# Substitutions at a minibinder's interface with a DNA repair methyltransferase

The target is a methylated-DNA--[protein]-cysteine S-methyltransferase from a mine drainage metagenome.

Target sequence: MNHATPNFDTLCFDIMRTPVGPLRLIADDIGLRRICFEHDRHPRAEDGAGRHDAARLAAARTQLQQYFDGVRRDFDLPLHPLGTPFQLQVWNALRGIAHGTTISYAELAARIGNPAARRAVGAANGRNPLPIVVPCHRVIGRDGSLVGFGGGLEVKRTLLALEGNAAFALH

Starting binder sequence: DEEIEEEIEFLREILERYKNGRLSAEEAIEELGVIEDEKEKEIVLKFVENYKKEGFEKAKEKYKKEWRKLEQ

The two are predicted to dock like this:
């Protein structure tokens, strides 16, 4: 079984409007592959690919809507992020960060058993293909500062405020 | 080695998008802010300078050398 190269022929997408702008949702036959912000800082080749199919993305759309409505904290969706073994390790560790909490980049590096890899962990965090669902926004600087996020720092702040972090309250 | 390659590709993406007008200077600085240690920032700034002057391949080579020196 060798699926190292993405198969664009099976991609489906839908677009949903959210408090952080339109999100493009992309899935293949295995699961959700990509969530793209309107002004994505780390775009991927498949971001413009696929046929429109709202039915195929309905579960993802529903759960994201529930998240933005404040009634869902955890996602139950099949996911198919593509990346290097290191990227996949970092993104998997992100899934353990609870709604409404934050950790530092150093703590994330420690959680993957490689505390010396703080910079690389930060880079991989910023290149997360499934933001929100895989909660890269919950990783912040050691001084509490917001740095690095594919949707931009205003989106990151909005997501943290939505999750009840008073330090990032909306106006 | 996967770690250093991840860093280098991240830096390349940010610099290319800044060069192409896809990121503002402020946005690029925000992305680079994941590098919090001052000594590490100096090595990254050398990478940026070398990238501008000599291109990606030479900047990559020198970046790896800077980190090997620091480990000693």
């Amino acid at each position: 079984m060798n699926h190292a190269t993405p198969n664009f022929d099976t991609l489906c997408f839908d677009i949903m409007r959210t408090p952080v702008g339109p999100l493009r949702l992309i899935a293949d036959d295995i699961g959700l592959r990509r969530i793209c912000f309107e002004h994505d800082r780390h775009p991927r080749a498949e971001d413009g690919a696929g046929r429109h199919d709202a039915a195929r993305l309905a579960a993802a759309r529903t759960q994201l809507q529930q998240y933005f409505d404040g009634v869902r904290r955890d996602f139950d969706l099949p996911l198919h992020p593509l990346g290097t073994p290191f990227q996949l390790q970092v993104w998997n560790a992100l899934r353990g960060i609870a709604h409404g909490t934050t950790i530092s980049y150093a703590e994330l590096a420690a959680r993957i058993g490689n505390p010396a890899a703080r910079r690389a962990v930060g880079a991989a965090n910023g290149r997360n293909p499934l933001p929100i669902v895989v909660p890269c926004h919950r990783v912040i600087g050691r001084d509490g500062s917001l740095v690095g996020f594919g949707g931009g720092l205003e989106v990151k702040r909005t997501l943290l405020a939505l999750e009840g972090n008073a330090a990032f309250a909306l106006h | 080695d996967e770690e250093i390659e991840e860093e280098i590709e991240f830096l390349r993406e940010i610099l290319e998008r800044y060069k192409n007008g896809r990121l503002s200077a402020e946005e690029a600085i925000e992305e680079l802010g994941v590098i919090e240690d001052e000594k590490e920032k100096e090595i990254v700034l050398k990478f940026v300078e070398n990238y501008k002057k000599e291109g990606f391949e030479k900047a990559k080579e020198k970046y790896k050398k800077e980190w090997r020196k620091l480990e000693q």

Nothing here is measured; every structure and every effect on binding is a computed prediction.

## The start of helix 1 and sites around helix 2

Round 1 tries E2I/V34L. In the binder's helix 1, E2 rests against target P85 and F86 and hydrogen-bonds to the F86 backbone, while V34 in helix 2 fits against target Y105, G122 and V147. When the pair is introduced into the starting design, predicted binding is greatly weakened. No reliable pose emerges, but leucine may be too long for the surface that the compact valine occupies. The starting design remains the current lead.

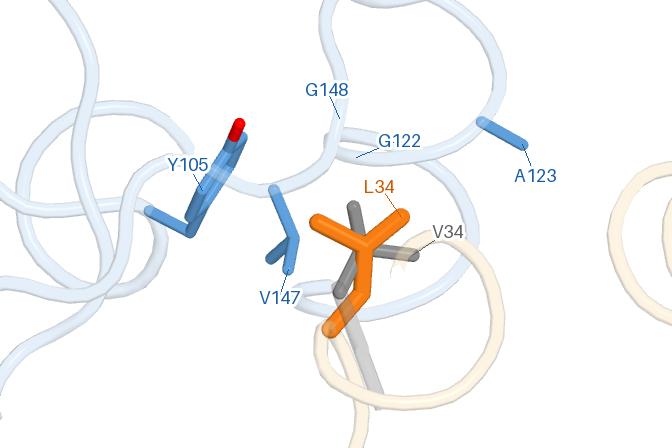
V34L beside target Y105, G122 and V147, with the old side chain gray, the new one orange and target residues blue. In every panel, a dashed line is a polar contact in that particular model; the text goes by what most predictions agree on, which may be fewer bonds.

Round 2 tries E2L/E6I. Besides E2, this changes binder E6, which touches target F86, A120 and A124, hydrogen-bonds to Q87 and forms a salt bridge with R127. The pair sharply lowers predicted affinity and leaves the binder's placement uncertain. Isoleucine can make neither polar interaction of E6, a plausible cost that cannot be separated from the effect of E2L.

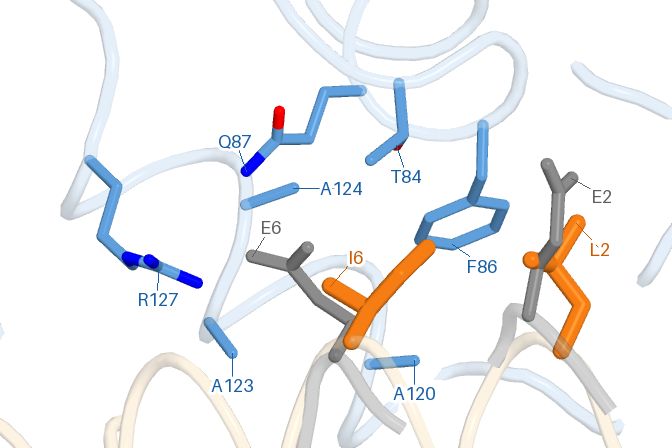
E2L/E6I laid onto the earlier design's pose, near target F86, Q87 and R127.

Round 3 combines E2L with L23D, in the loop before helix 2, where the binder's leucine leans on target R41. Carrying these substitutions, the binder is expected to attach far less firmly. Aspartate might seem a natural partner for arginine, but there is no dependable pose to show such a pairing. Perhaps this position is better used for nonpolar contact with the arginine's long side chain.

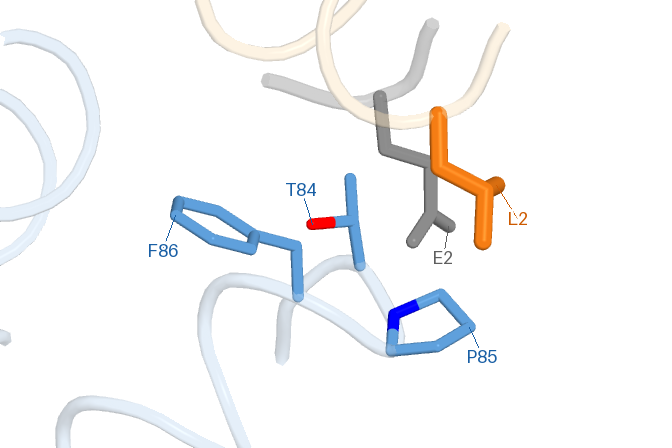
E2L laid onto the earlier design's pose, near target T84, P85 and F86.

Round 4 tries E2I/R22Y. Binder E2 still sits by target P85 and F86, and the loop residue R22 has no lasting contact with the target. With both substitutions in place, modelled binding is stronger than for the current lead, and both are carried forward.

The new Y22 lies against target H39, D40 and P43 and hydrogen-bonds to the D40 backbone. Binder E27 gains a hydrogen bond to target H39, while binder E6 loses touch with target A124 and I2 finds no consistent partner. The contacts suggest that tyrosine supplies the gain, its ring and hydroxyl suiting this loop, though it is not tested alone. Since E2I is tolerated here, suspicion for round 1 falls more on V34L.

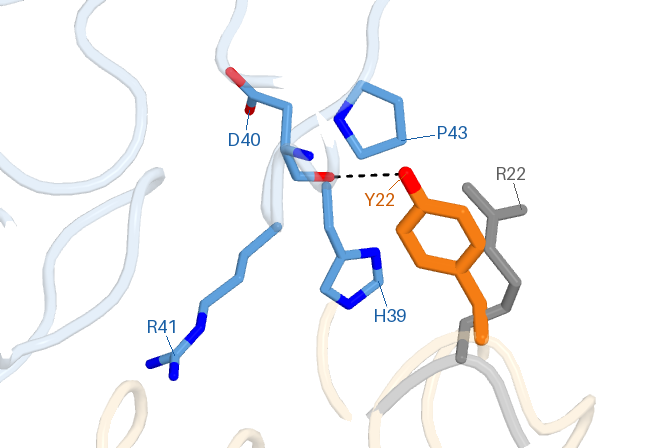
R22Y beside target H39, D40, R41 and P43.

## Helix 2 and the surrounding helices

Round 5 tries E31S/W67I. Binder E31 forms a salt bridge with target R41, touches G148, and hydrogen-bonds to H42 and the F149 backbone. In helix 4, binder W67 lies against target R119. With this pair, the computed association seems to improve, and the variant becomes the current lead.

S31 only grazes target R41 and G148, I67 keeps the contact with target R119, and binder E71 gains a salt bridge to that arginine. The contacts do not readily explain a gain after so much is given up. Possibly E31 pays more to shed its water than its bonds return, or the smaller I67 lets E71 approach.

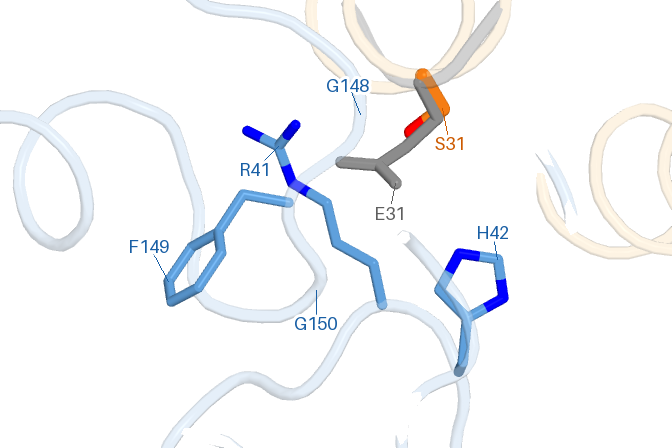
E31S beside target R41, H42, G148 and F149.

Round 6 tries V34L/E71D. In the current lead, V34 touches target Y105 and G122, and E71 pairs with target R119. From what the model says, these substitutions likely diminish binding by a wide margin.

D71 keeps the salt bridge, but L34 leaves valine's site and makes a backbone hydrogen bond to target R118. Binder E36 shifts from target G141 and D143 to a salt bridge with R118, and binder E6 regains target Q87. The rearrangement suggests that leucine unseats the end of helix 2, and that the new bonds do not compensate.

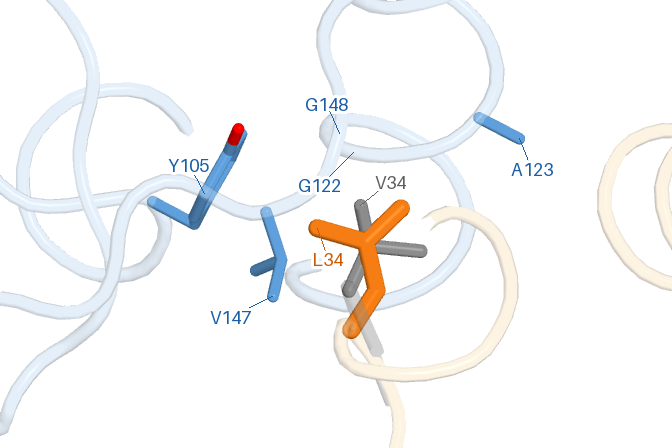
V34L with target Y105, G122, A123 and V147.

Round 7 pairs V34L with F10P. Binder F10, midway along helix 1, sets its ring against target H42, A123 and R127. When these substitutions enter the current lead, predicted binding is severely weakened, with no trustworthy pose. Proline removes the aromatic ring and lacks the backbone NH that a helix uses, so it may add to any strain from leucine.

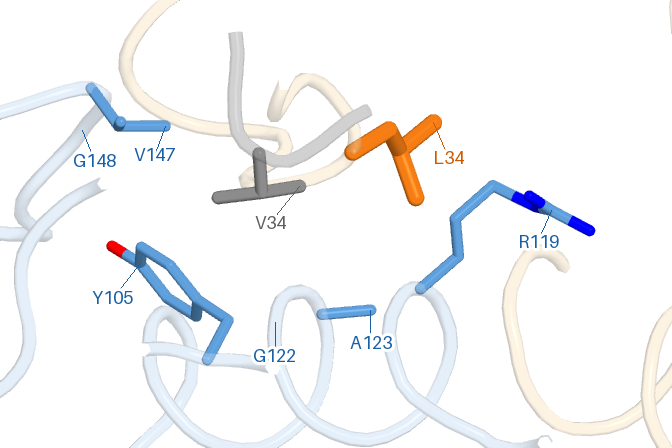
V34L with target Y105, R119, G122 and V147.

Round 8 pairs V34L with I14V, shortening a helix 1 side chain that just brushes target H42. The effect on this binder is a large drop in computed affinity.

V14 has no persistent contact, and L34 keeps target Y105 but trades G122 for R119, where it also makes a backbone hydrogen bond. Farther away, binder E3 loses target A117 and binder E6 loses target T84. Small changes in side-chain size thus appear able to shift the binder as a whole.

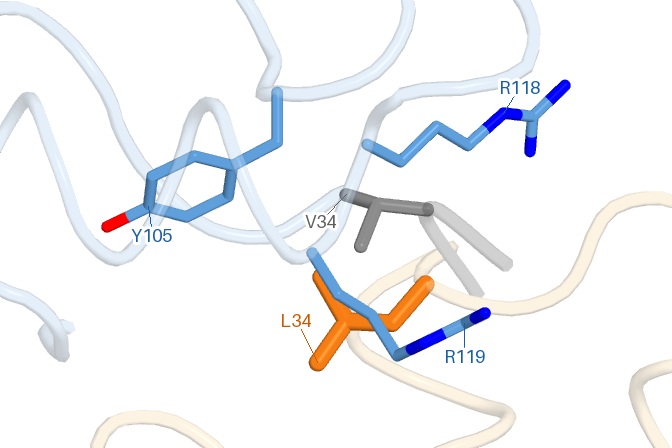
V34L near target Y105, R118 and R119, with the old binder laid onto the new pose.

Round 9 tries R17E/V34L. Binder R17 hydrogen-bonds to target H42 and the R41 backbone and rests on P43. Carrying this pair, the binder is predicted to hold the target much less firmly, and no clear pose is found. Glutamate cannot donate hydrogen bonds as arginine does, which may matter, although V34L could account for the loss too.

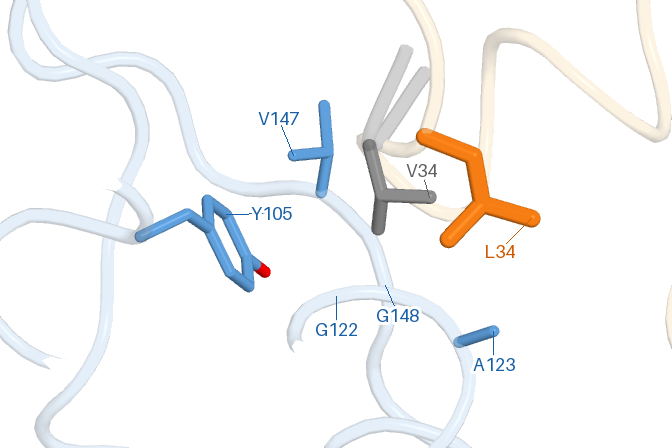
V34L laid onto the earlier design's pose, near target Y105, G122 and V147.

## The binding face of helix 1

Round 10 tries F10L/R17L, replacing the binder's ring at target H42, A123 and R127 and its arginine along target R41 to P43. With both leucines in place, modelled binding is far weaker than for the current lead. The new contacts cannot be assigned. Leucine suits a helix, so the likelier costs are the loss of a broad aromatic face and of arginine's hydrogen bonds.

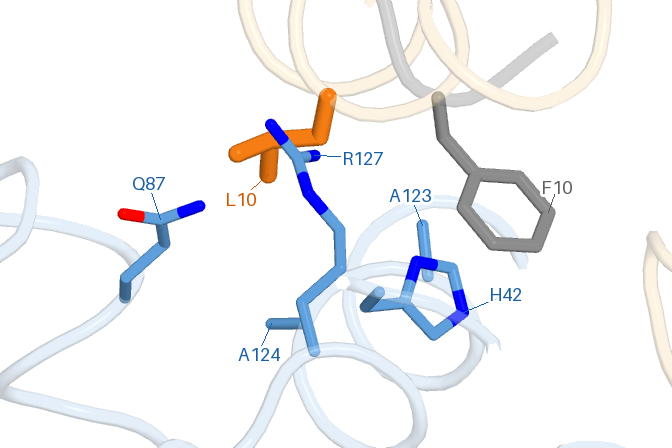
F10L laid onto the earlier design's pose, near target H42, A123 and R127.

Round 11 tries E3D/R17V. Alongside R17, this alters binder E3, which touches target F86 and A117 and hydrogen-bonds to N114. With these substitutions, the predicted association seems to deteriorate badly, and the pose is unresolved. Aspartate may fall short of target N114, and valine, like glutamate and leucine before it, offers no side-chain donor at position 17.

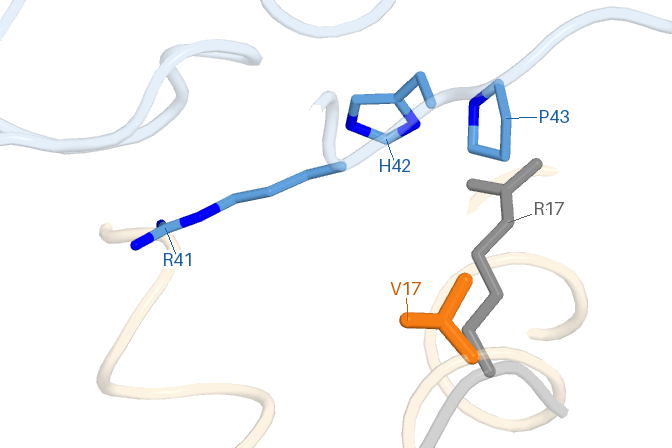
R17V laid onto the earlier design's pose, near target R41, H42 and P43.

Round 12 tries E6R/S31N. In the current lead, E6 hydrogen-bonds to target T84 and touches F86, while S31 skims target R41 and G148. According to the model, the pair likely diminishes binding greatly. No pose is firm enough to inspect, but arginine may be repelled by the nearby target R127, and asparagine's share is unknown.

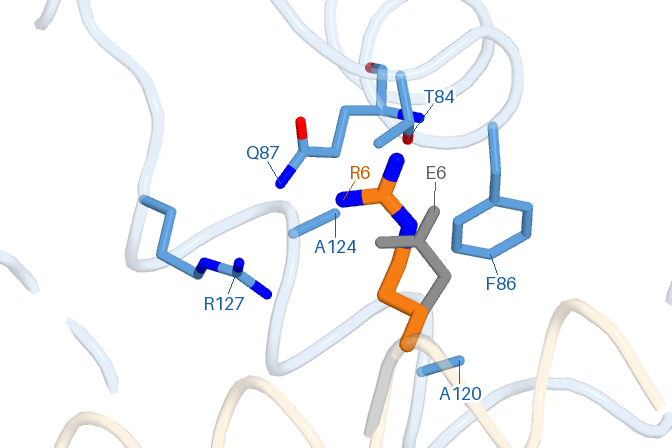
E6R laid onto the earlier design's pose, near target T84, F86, Q87 and R127.

Round 13 tries E9D/I14F at the fringe of the interface, where binder E9 and I14 make only glancing contact with target R127 and H42, respectively. When the pair is introduced, computed binding is greatly weakened.

D9 holds no regular contact, while F14 does settle against target H42. Binder V34 gains a backbone hydrogen bond to target R118, and binder E36 a salt bridge with target R142. However, binder Y22 loses target H39 and its hydrogen bond to D40, and binder E6 no longer nestles against target T84. The added ring may win its contact by displacing more useful ones.

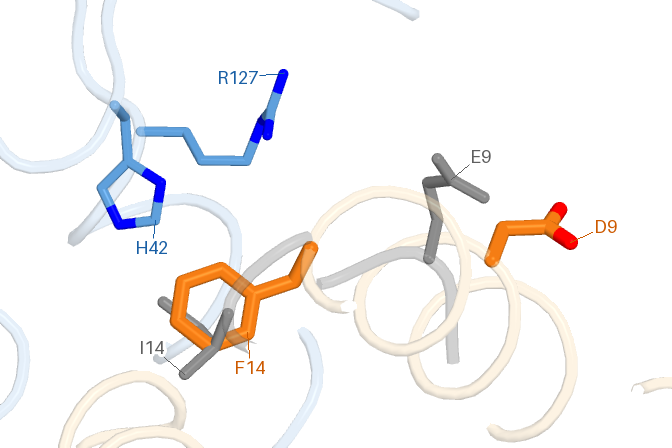
E9D/I14F beside target H42 and R127.

Round 14 tries E6R/Y22E, changing the binder's glutamate at target T84 and F86 and the tyrosine that covers target H39, D40, R41 and P43. Together they cut predicted affinity steeply, leaving no credible pose. Y22E removes the ring and would put a negative charge near target D40, but E6R has already appeared in one large loss, so either could be responsible.

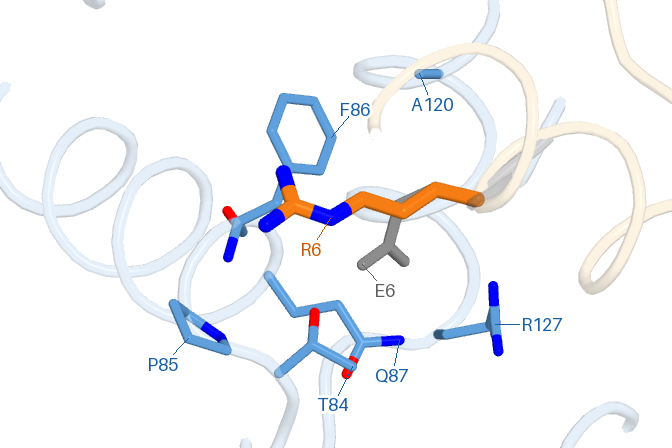
E6R laid onto the earlier design's pose, near target T84, P85, F86 and R127.

Round 15 tries E3Y/E27D. Binder E3 meets target F86, N114 and A117, and binder E27 hydrogen-bonds to target H39 and lies along R41. Carrying this pair, the binder is expected to attach much less firmly.

Y3 keeps target F86 and N114 but not A117, and D27 exchanges the bond to target H39 for a salt bridge with R41. Target H42 now hydrogen-bonds to binder E13 in place of R17, and binder Y22 again loses target H39 and the D40 hydrogen bond. As in round 13, a loosened hold on this target loop may explain the result.

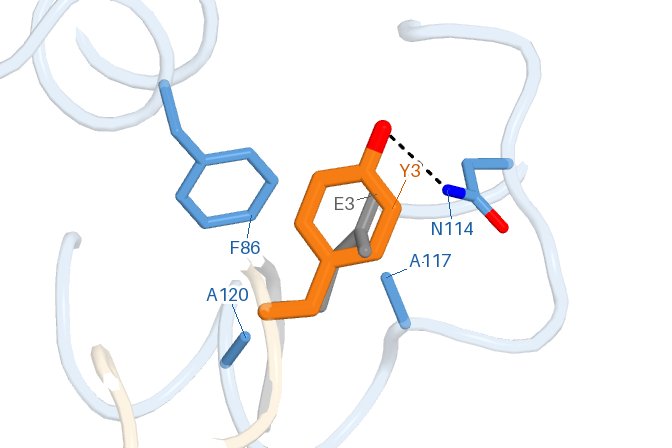
E3Y beside target F86, N114, A117 and A120.

## The whole interface

The best design by prediction is the lead from round 5, which carries E2I/R22Y/E31S/W67I and has a confidently modelled interface.

Final binder sequence: DIEIEEEIEFLREILERYKNGYLSAEEAIESLGVIEDEKEKEIVLKFVENYKKEGFEKAKEKYKKEIRKLEQ

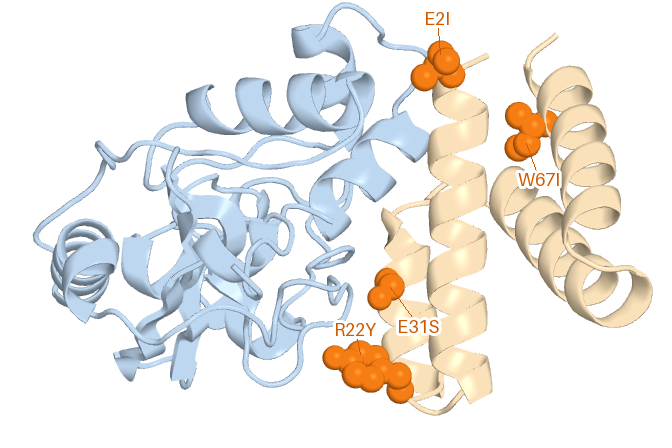
The final complex, with the target pale blue, the binder pale orange and the side chains of E2I/R22Y/E31S/W67I as orange spheres.

Every substitution is tested in a pair, so preferences at single positions are inferences. Along the target loop from H39 to P43, the predictions favor a binder with tyrosine at 22, a long hydrogen-bond donor such as arginine at 17, a nonpolar side chain at 23, and glutamates at 27 and 30. A small serine suffices at 31, and an aromatic ring at 10 spans from target H42 to A123 and R127.

Around target R118, R119 and R127, they favor acidic partners at binder positions 7, 13, 40 and 71, with isoleucines at 35 and 67 against target R119. Binder glutamates at 3 and 6 serve the patch around target T84, F86 and N114, and a compact valine at 34 suits target Y105 and G122.

The predictions argue most consistently against leucine at binder position 34, since every variant carrying it does far worse. They also disfavor variants that replace binder E6, F10 or R17, and those that gain new contacts while pulling binder Y22 away from target H39 and the D40 backbone.